The site on this PIN domain-containing protein from Microthrixaceae poses a problem of mixed chemistry. Hydrophobic side chains lie among acidic ones, across helices, strands and loops. A binder has to cover the nonpolar surface without leaving the neighboring carboxylates and backbone groups stripped of water and short of partners.

Target sequence: MRLLVDTHVWLWWLAGEPLSKKAADLVADPVNEVWLSSASVWEAAIKASLGKLDVPEGALDASLGFDELAIRWAHAEAVKELPLHHRDPFDRMIIAQAQVESMTIVTRDHQFDAYEVQLVAA

Starting antibody Fv: VH: EVKLDETGGGLVQPGRPMKLSCVASGFSITSFIMNWVRQSPEKGLEWVAQILNKKFNGETYYSDSVKGRFTISRDDSKSSVYLQMNNLRAEDMGIYYCTSYRLITSYWGQGTLVTVSA VL: DVVMTQTPLSLPVSLGDQASISCRSSQSITTSFGHHALHWYLQKPGQSPKLLIYKVSNRFSGVPDRFSGSGSGTDFTLKISRVEAEDLGVYFCSQQSIGSQTFGGGTKLEIK

The complexes described here are computer models, and every binding outcome is a prediction drawn from them, not a measurement. Residues are numbered sequentially along each chain, not by an antibody numbering scheme.

At the start, heavy-chain CDR-H3 lies against the target from A24 to V34 and also reaches W13, G65 and F66. CDR-H2 meets target L64 and E68, while the light-chain loops touch the target around W13, D25 and P56. Each mutant is made from the best design so far and compared with it.

## Mutant 1: heavy-chain F56→R

Carrying heavy-chain F56→R, the binder is predicted to attach to the target more firmly. In CDR-H2, the phenylalanine rests against target L64. Arginine keeps that contact and adds a salt bridge to target D61, which light-chain I98 now also touches. The likely advantage is that arginine serves both neighbors, with a hydrocarbon stem for the leucine and a positive tip for the aspartate. This becomes the best design so far.

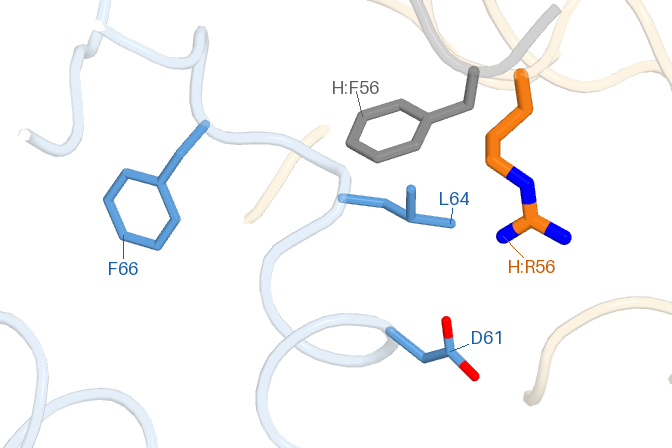
Heavy-chain F56→R near target D61, L64 and F66, with the old side chain in gray, the new one in orange and target residues in blue. Here and below, any dashes link polar atoms that lie close in one sampled model; only those that persist from model to model count as bonds in the text.

## Mutant 2: light-chain S32→R

Computed for light-chain S32→R: essentially unaltered binding to the target. This CDR-L1 serine only grazes target P56. Arginine lies more fully against the proline, and heavy-chain I33 picks up target L64, but no salt bridge forms. A positive charge seems to earn little without an acidic partner, so serine stays.

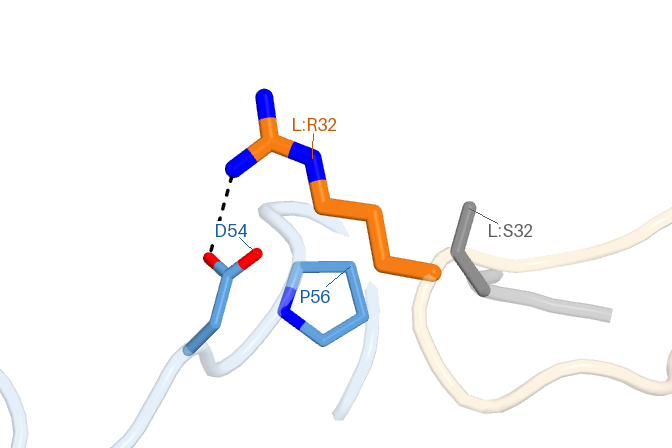
Light-chain S32→R beside target D54 and P56.

## Mutant 3: heavy-chain T105→I

It would seem that heavy-chain T105→I leaves predicted affinity for the target lower. The CDR-H3 threonine hydrogen-bonds to the backbone of target A28. Isoleucine touches target A28 and P30, but has no hydroxyl and loses the bond. The added nonpolar contact probably fails to pay for that loss, and threonine is retained.

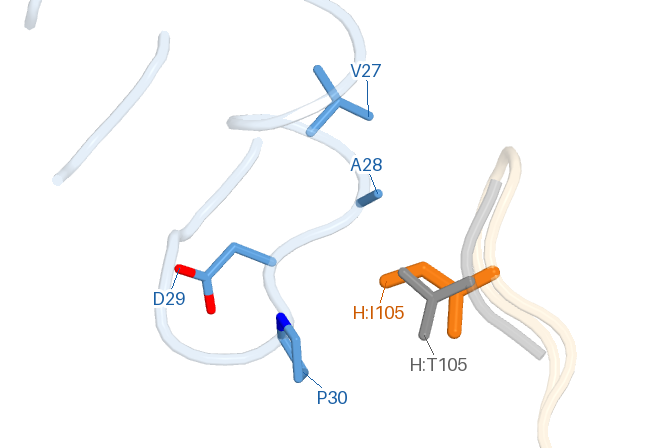
Heavy-chain T105→I with target V27, A28, D29 and P30.

## Mutant 4: heavy-chain L103→I

With heavy-chain L103→I, the binder is expected to hold the target about as firmly as before. This CDR-H3 leucine sits in a hydrophobic pocket formed by target W13, V27, V34, G65 and F66, and isoleucine reaches the same residues. Elsewhere, heavy-chain I33 meets target L64 and heavy-chain Y107 bonds to the backbone of target A28, without evident benefit. The pocket appears to accept either branching pattern at this volume. Leucine stays.

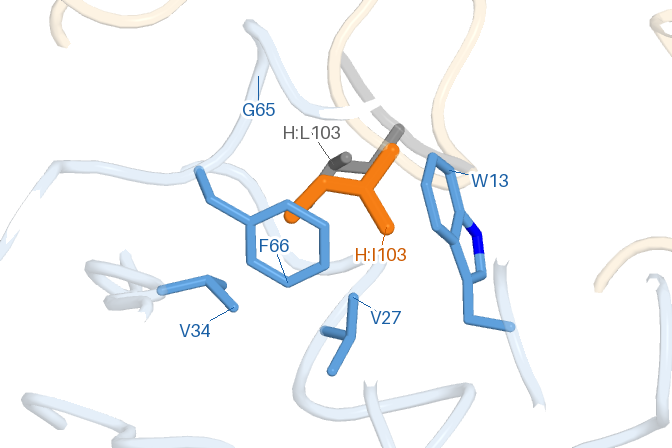
Heavy-chain L103→I among target W13, V27, V34, G65 and F66.

## Mutant 5: light-chain F60→M

For light-chain F60→M, computed binding is about the same. The CDR-L2 phenylalanine leans on target A28, whereas methionine makes no lasting contact. Heavy-chain I33 again touches target L64, as it does after unrelated replacements, so that may be variation between models. The ring's contact with a small alanine seems dispensable, but the replacement offers nothing and is set aside.

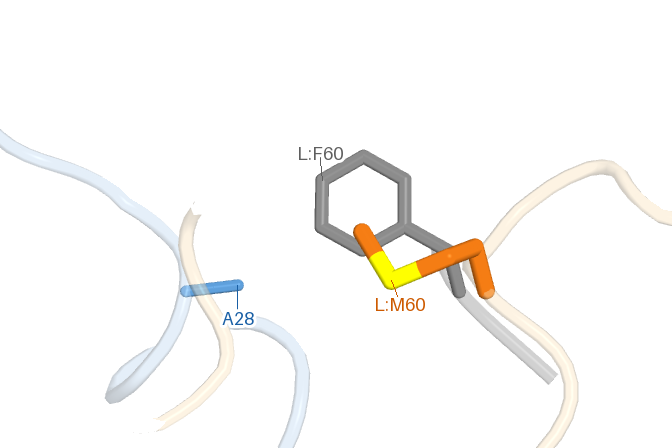
Light-chain F60→M near target A28.

## Mutant 6: heavy-chain Y107→Q and light-chain F33→Q

Together, heavy-chain Y107→Q and light-chain F33→Q appear to leave predicted affinity far lower. Beforehand, the CDR-H3 tyrosine lies against target P30 and the CDR-L1 phenylalanine just brushes target P56. The mutant cannot be placed reliably on the target, so its contacts are unknown. Aromatic rings suit the nonpolar faces of prolines better than polar amides do, which may matter, but the loss cannot be assigned to either replacement. Neither is kept.

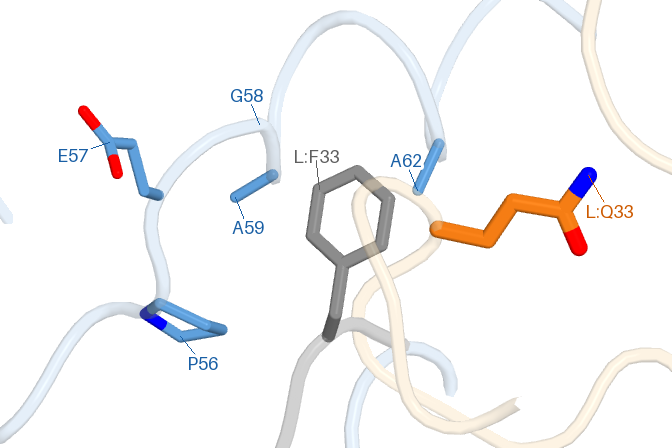
Light-chain F33→Q, with the mutant laid onto the earlier design's pose, near target P56, E57, G58, A59 and A62.

## Mutant 7: light-chain F33→L

Carrying light-chain F33→L, the binder should attach with roughly equal firmness, according to the model. The phenylalanine's faint contact with target P56 gives way to no steady contact from leucine, while heavy-chain K55 gains a hydrogen bond to the backbone of target F66. An aromatic ring seems unnecessary here, although this says nothing about tolerance for glutamine. Phenylalanine remains.

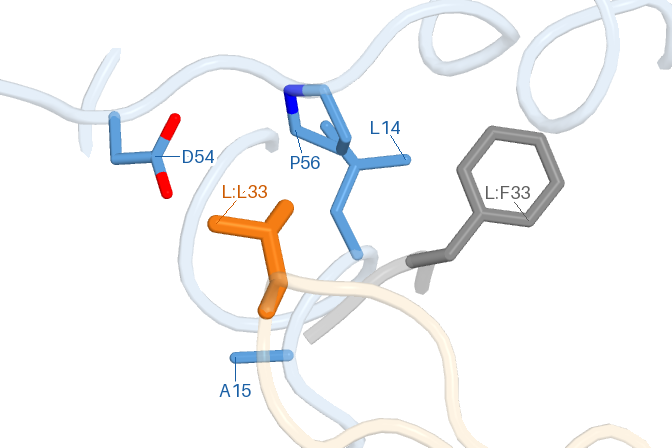
Light-chain F33→L, with the old binder laid onto the new pose, near target L14, A15, D54 and P56.

## Mutant 8: heavy-chain S106→N and light-chain H35→A

Computed for heavy-chain S106→N with light-chain H35→A: tighter binding to the target. Neither serine nor asparagine at this CDR-H3 position has a persistent target contact. In CDR-L1, histidine touches target A15 and alanine does not. The only gain is that heavy-chain T105 settles against target A28.

These contacts hardly explain the improvement. The loops may sit more comfortably, but neither replacement can be credited alone. Both enter the best design so far.

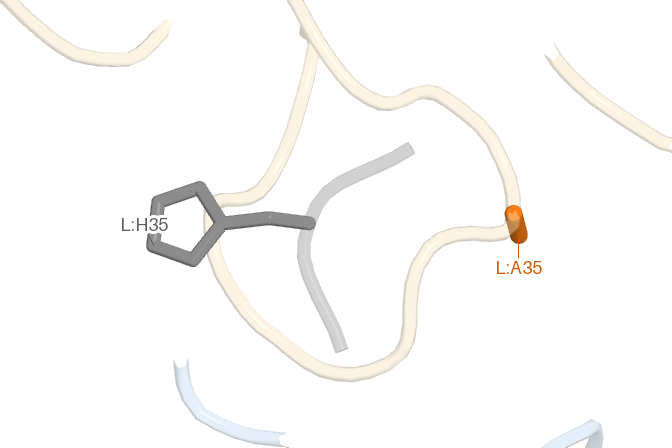
Light-chain H35→A, with the old binder laid onto the new pose and no target residue close enough to be drawn.

## Mutant 9: light-chain S32→E

It would seem that light-chain S32→E leaves modelled affinity about where it was. Serine skims target P56, while glutamate touches target A62 instead. Since serine, arginine and glutamate all fare alike, this CDR-L1 position probably lies at the rim, where water can accommodate either charge. Serine is kept.

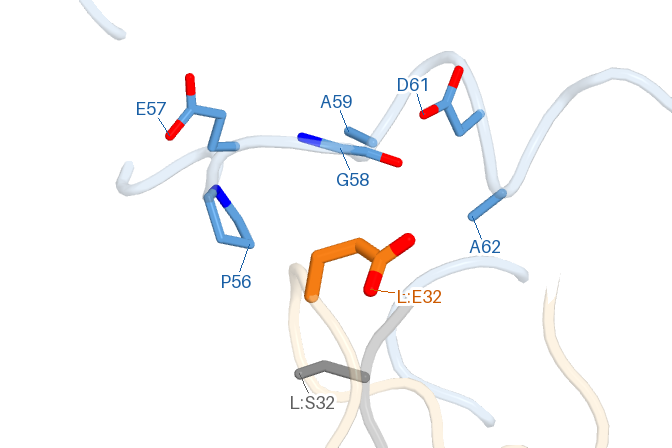
Light-chain S32→E, with the old binder laid onto the new pose, near target P56, D61 and A62.

## Mutant 10: heavy-chain R102→W

Given heavy-chain R102→W, the binder is predicted to attach far less firmly. The CDR-H3 arginine hydrogen-bonds to the backbone of target V27, D29 and N32 and lies against G65. With tryptophan, no dependable arrangement of the complex emerges. Arginine's flexible chain and spread of hydrogen-bond donors suit a cluster of backbone carbonyls, and a rigid indole presumably cannot reproduce that network. Arginine stays.

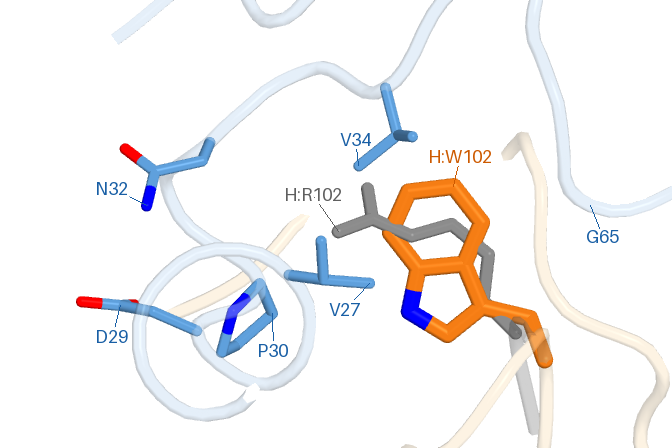
Heavy-chain R102→W with target V27, D29, P30, N32, V34 and G65.

## Mutant 11: heavy-chain L103→Y and light-chain F33→V

For heavy-chain L103→Y combined with light-chain F33→V, the calculation gives much weaker binding. Tyrosine keeps only target W13 from the pocket that leucine fills, losing V27, V34, G65 and F66. The light-chain phenylalanine, which by now touches target L14 and P56, shrinks to a valine that reaches only P56. A larger, hydroxyl-bearing ring fitting poorly in the pocket is a plausible cause, but the valine may contribute too. Both are dropped.

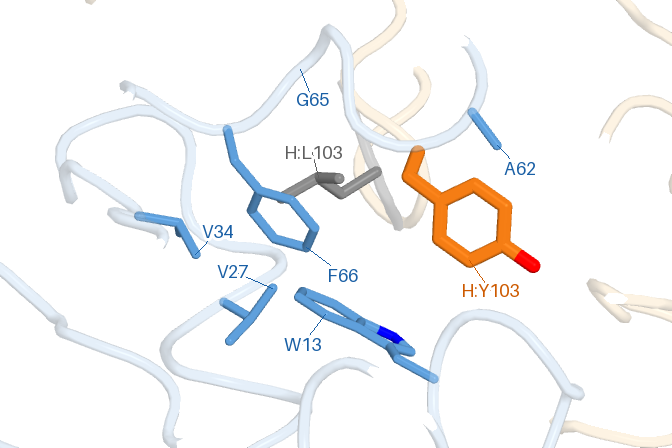
Heavy-chain L103→Y with target W13, V27, V34, A62, G65 and F66.

## Mutant 12: heavy-chain M34→F

Heavy-chain M34→F appears to leave predicted affinity higher. Neither residue at this CDR-H1 position makes steady contact with the target, so the interface offers no explanation. This position usually points into the antibody's core, and phenylalanine might brace the loop from beneath, though that is conjecture. The replacement joins the best design so far.

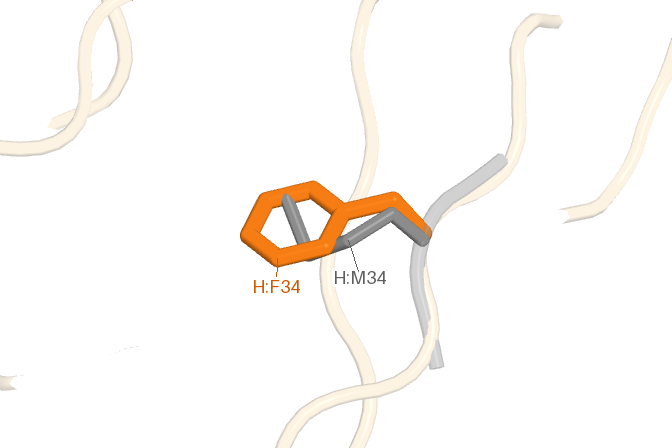
Heavy-chain M34→F, with no target residue close enough to be drawn.

## Mutant 13: heavy-chain R56→F

Carrying heavy-chain R56→F, the binder is expected to attach less firmly. Restoring the original phenylalanine preserves contact with target L64 but removes the salt bridge to D61. Heavy-chain I104 gains target W13 and heavy-chain T105 bonds to the backbone of target V27, while light-chain K55 loses target G16. Arginine now comes out ahead in two different backgrounds, which strengthens the inference that the charge pair matters. It is retained.

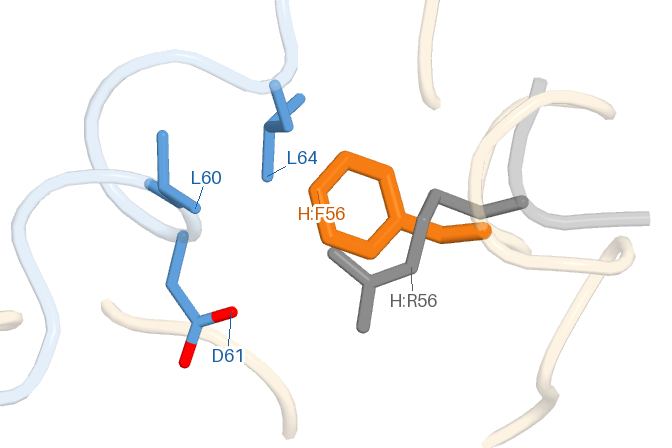
Heavy-chain R56→F beside target L60, D61 and L64.

## Mutant 14: heavy-chain L103→W

Computed for heavy-chain L103→W: far weaker binding to the target. Tryptophan keeps target W13, V27, V34 and F66, loses G65, and extends to V5, V9 and L19. Heavy-chain L52 also meets target L64, and heavy-chain T105 bonds to the backbone of target V27.

A longer reach need not mean a better fit. The indole probably crowds a pocket sized for leucine or isoleucine, a reading consistent with the tyrosine mutant. Leucine stays.

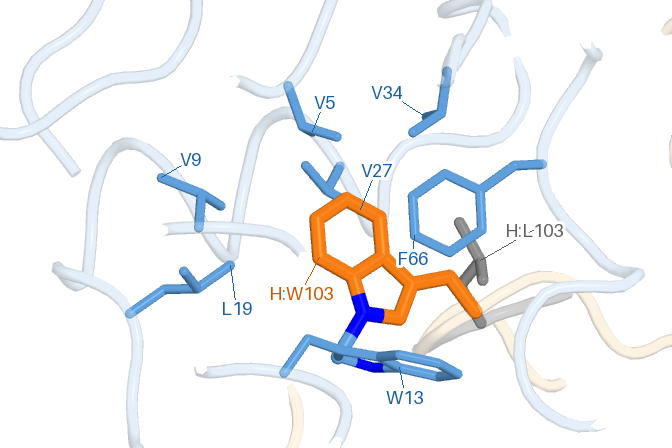
Heavy-chain L103→W among target V5, V9, W13, L19, V27, V34 and F66.

## What the target wants

The best design overall is mutant 12, carrying heavy-chain M34→F, F56→R and S106→N with light-chain H35→A. Its interface is modelled with confidence, and it is predicted to bind far better than the starting Fv.

Final sequence: VH: EVKLDETGGGLVQPGRPMKLSCVASGFSITSFIFNWVRQSPEKGLEWVAQILNKKRNGETYYSDSVKGRFTISRDDSKSSVYLQMNNLRAEDMGIYYCTSYRLITNYWGQGTLVTVSA VL: DVVMTQTPLSLPVSLGDQASISCRSSQSITTSFGAHALHWYLQKPGQSPKLLIYKVSNRFSGVPDRFSGSGSGTDFTLKISRVEAEDLGVYFCSQQSIGSQTFGGGTKLEIK

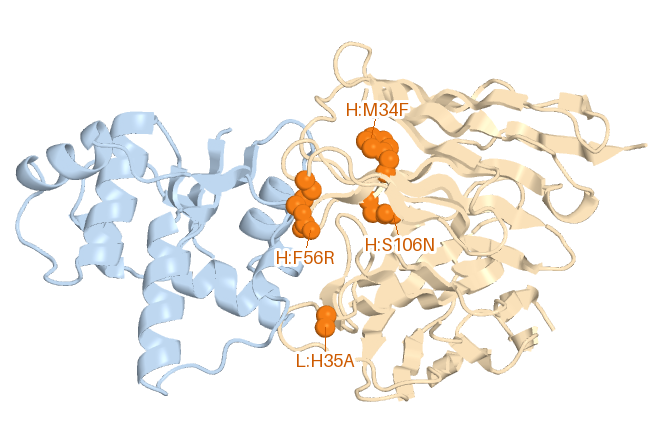
The whole final complex, with the target in pale blue, the binder in pale orange and side chains that differ from the start as orange spheres.

The predictions favor an interface centered on CDR-H3. They call for arginine at heavy-chain 102 to bond with the target backbone at V27, D29 and N32, leucine or isoleucine at 103 for the pocket beside target W13, and threonine at 105 for the backbone of target A28. In CDR-H2, they prefer arginine at heavy-chain 56, spanning target D61 and L64.

Around this core, the final model places heavy-chain F27, F32 and Y107 against target P30 and pairs heavy-chain K55 with target E68, though none is tested alone. Away from direct contact, the predictions favor heavy-chain F34 and the pairing of heavy-chain N106 with light-chain A35. Light-chain 32 tolerates either charge, and light-chain 33 and 60 accept the nonpolar substitutes leucine and methionine, respectively.

The predictions argue against bulky aromatics at heavy-chain 102 and 103, against trading the hydrogen bond at 105 or the salt bridge at 56 for purely nonpolar contact, and against placing glutamine at heavy-chain 107 and light-chain 33 together.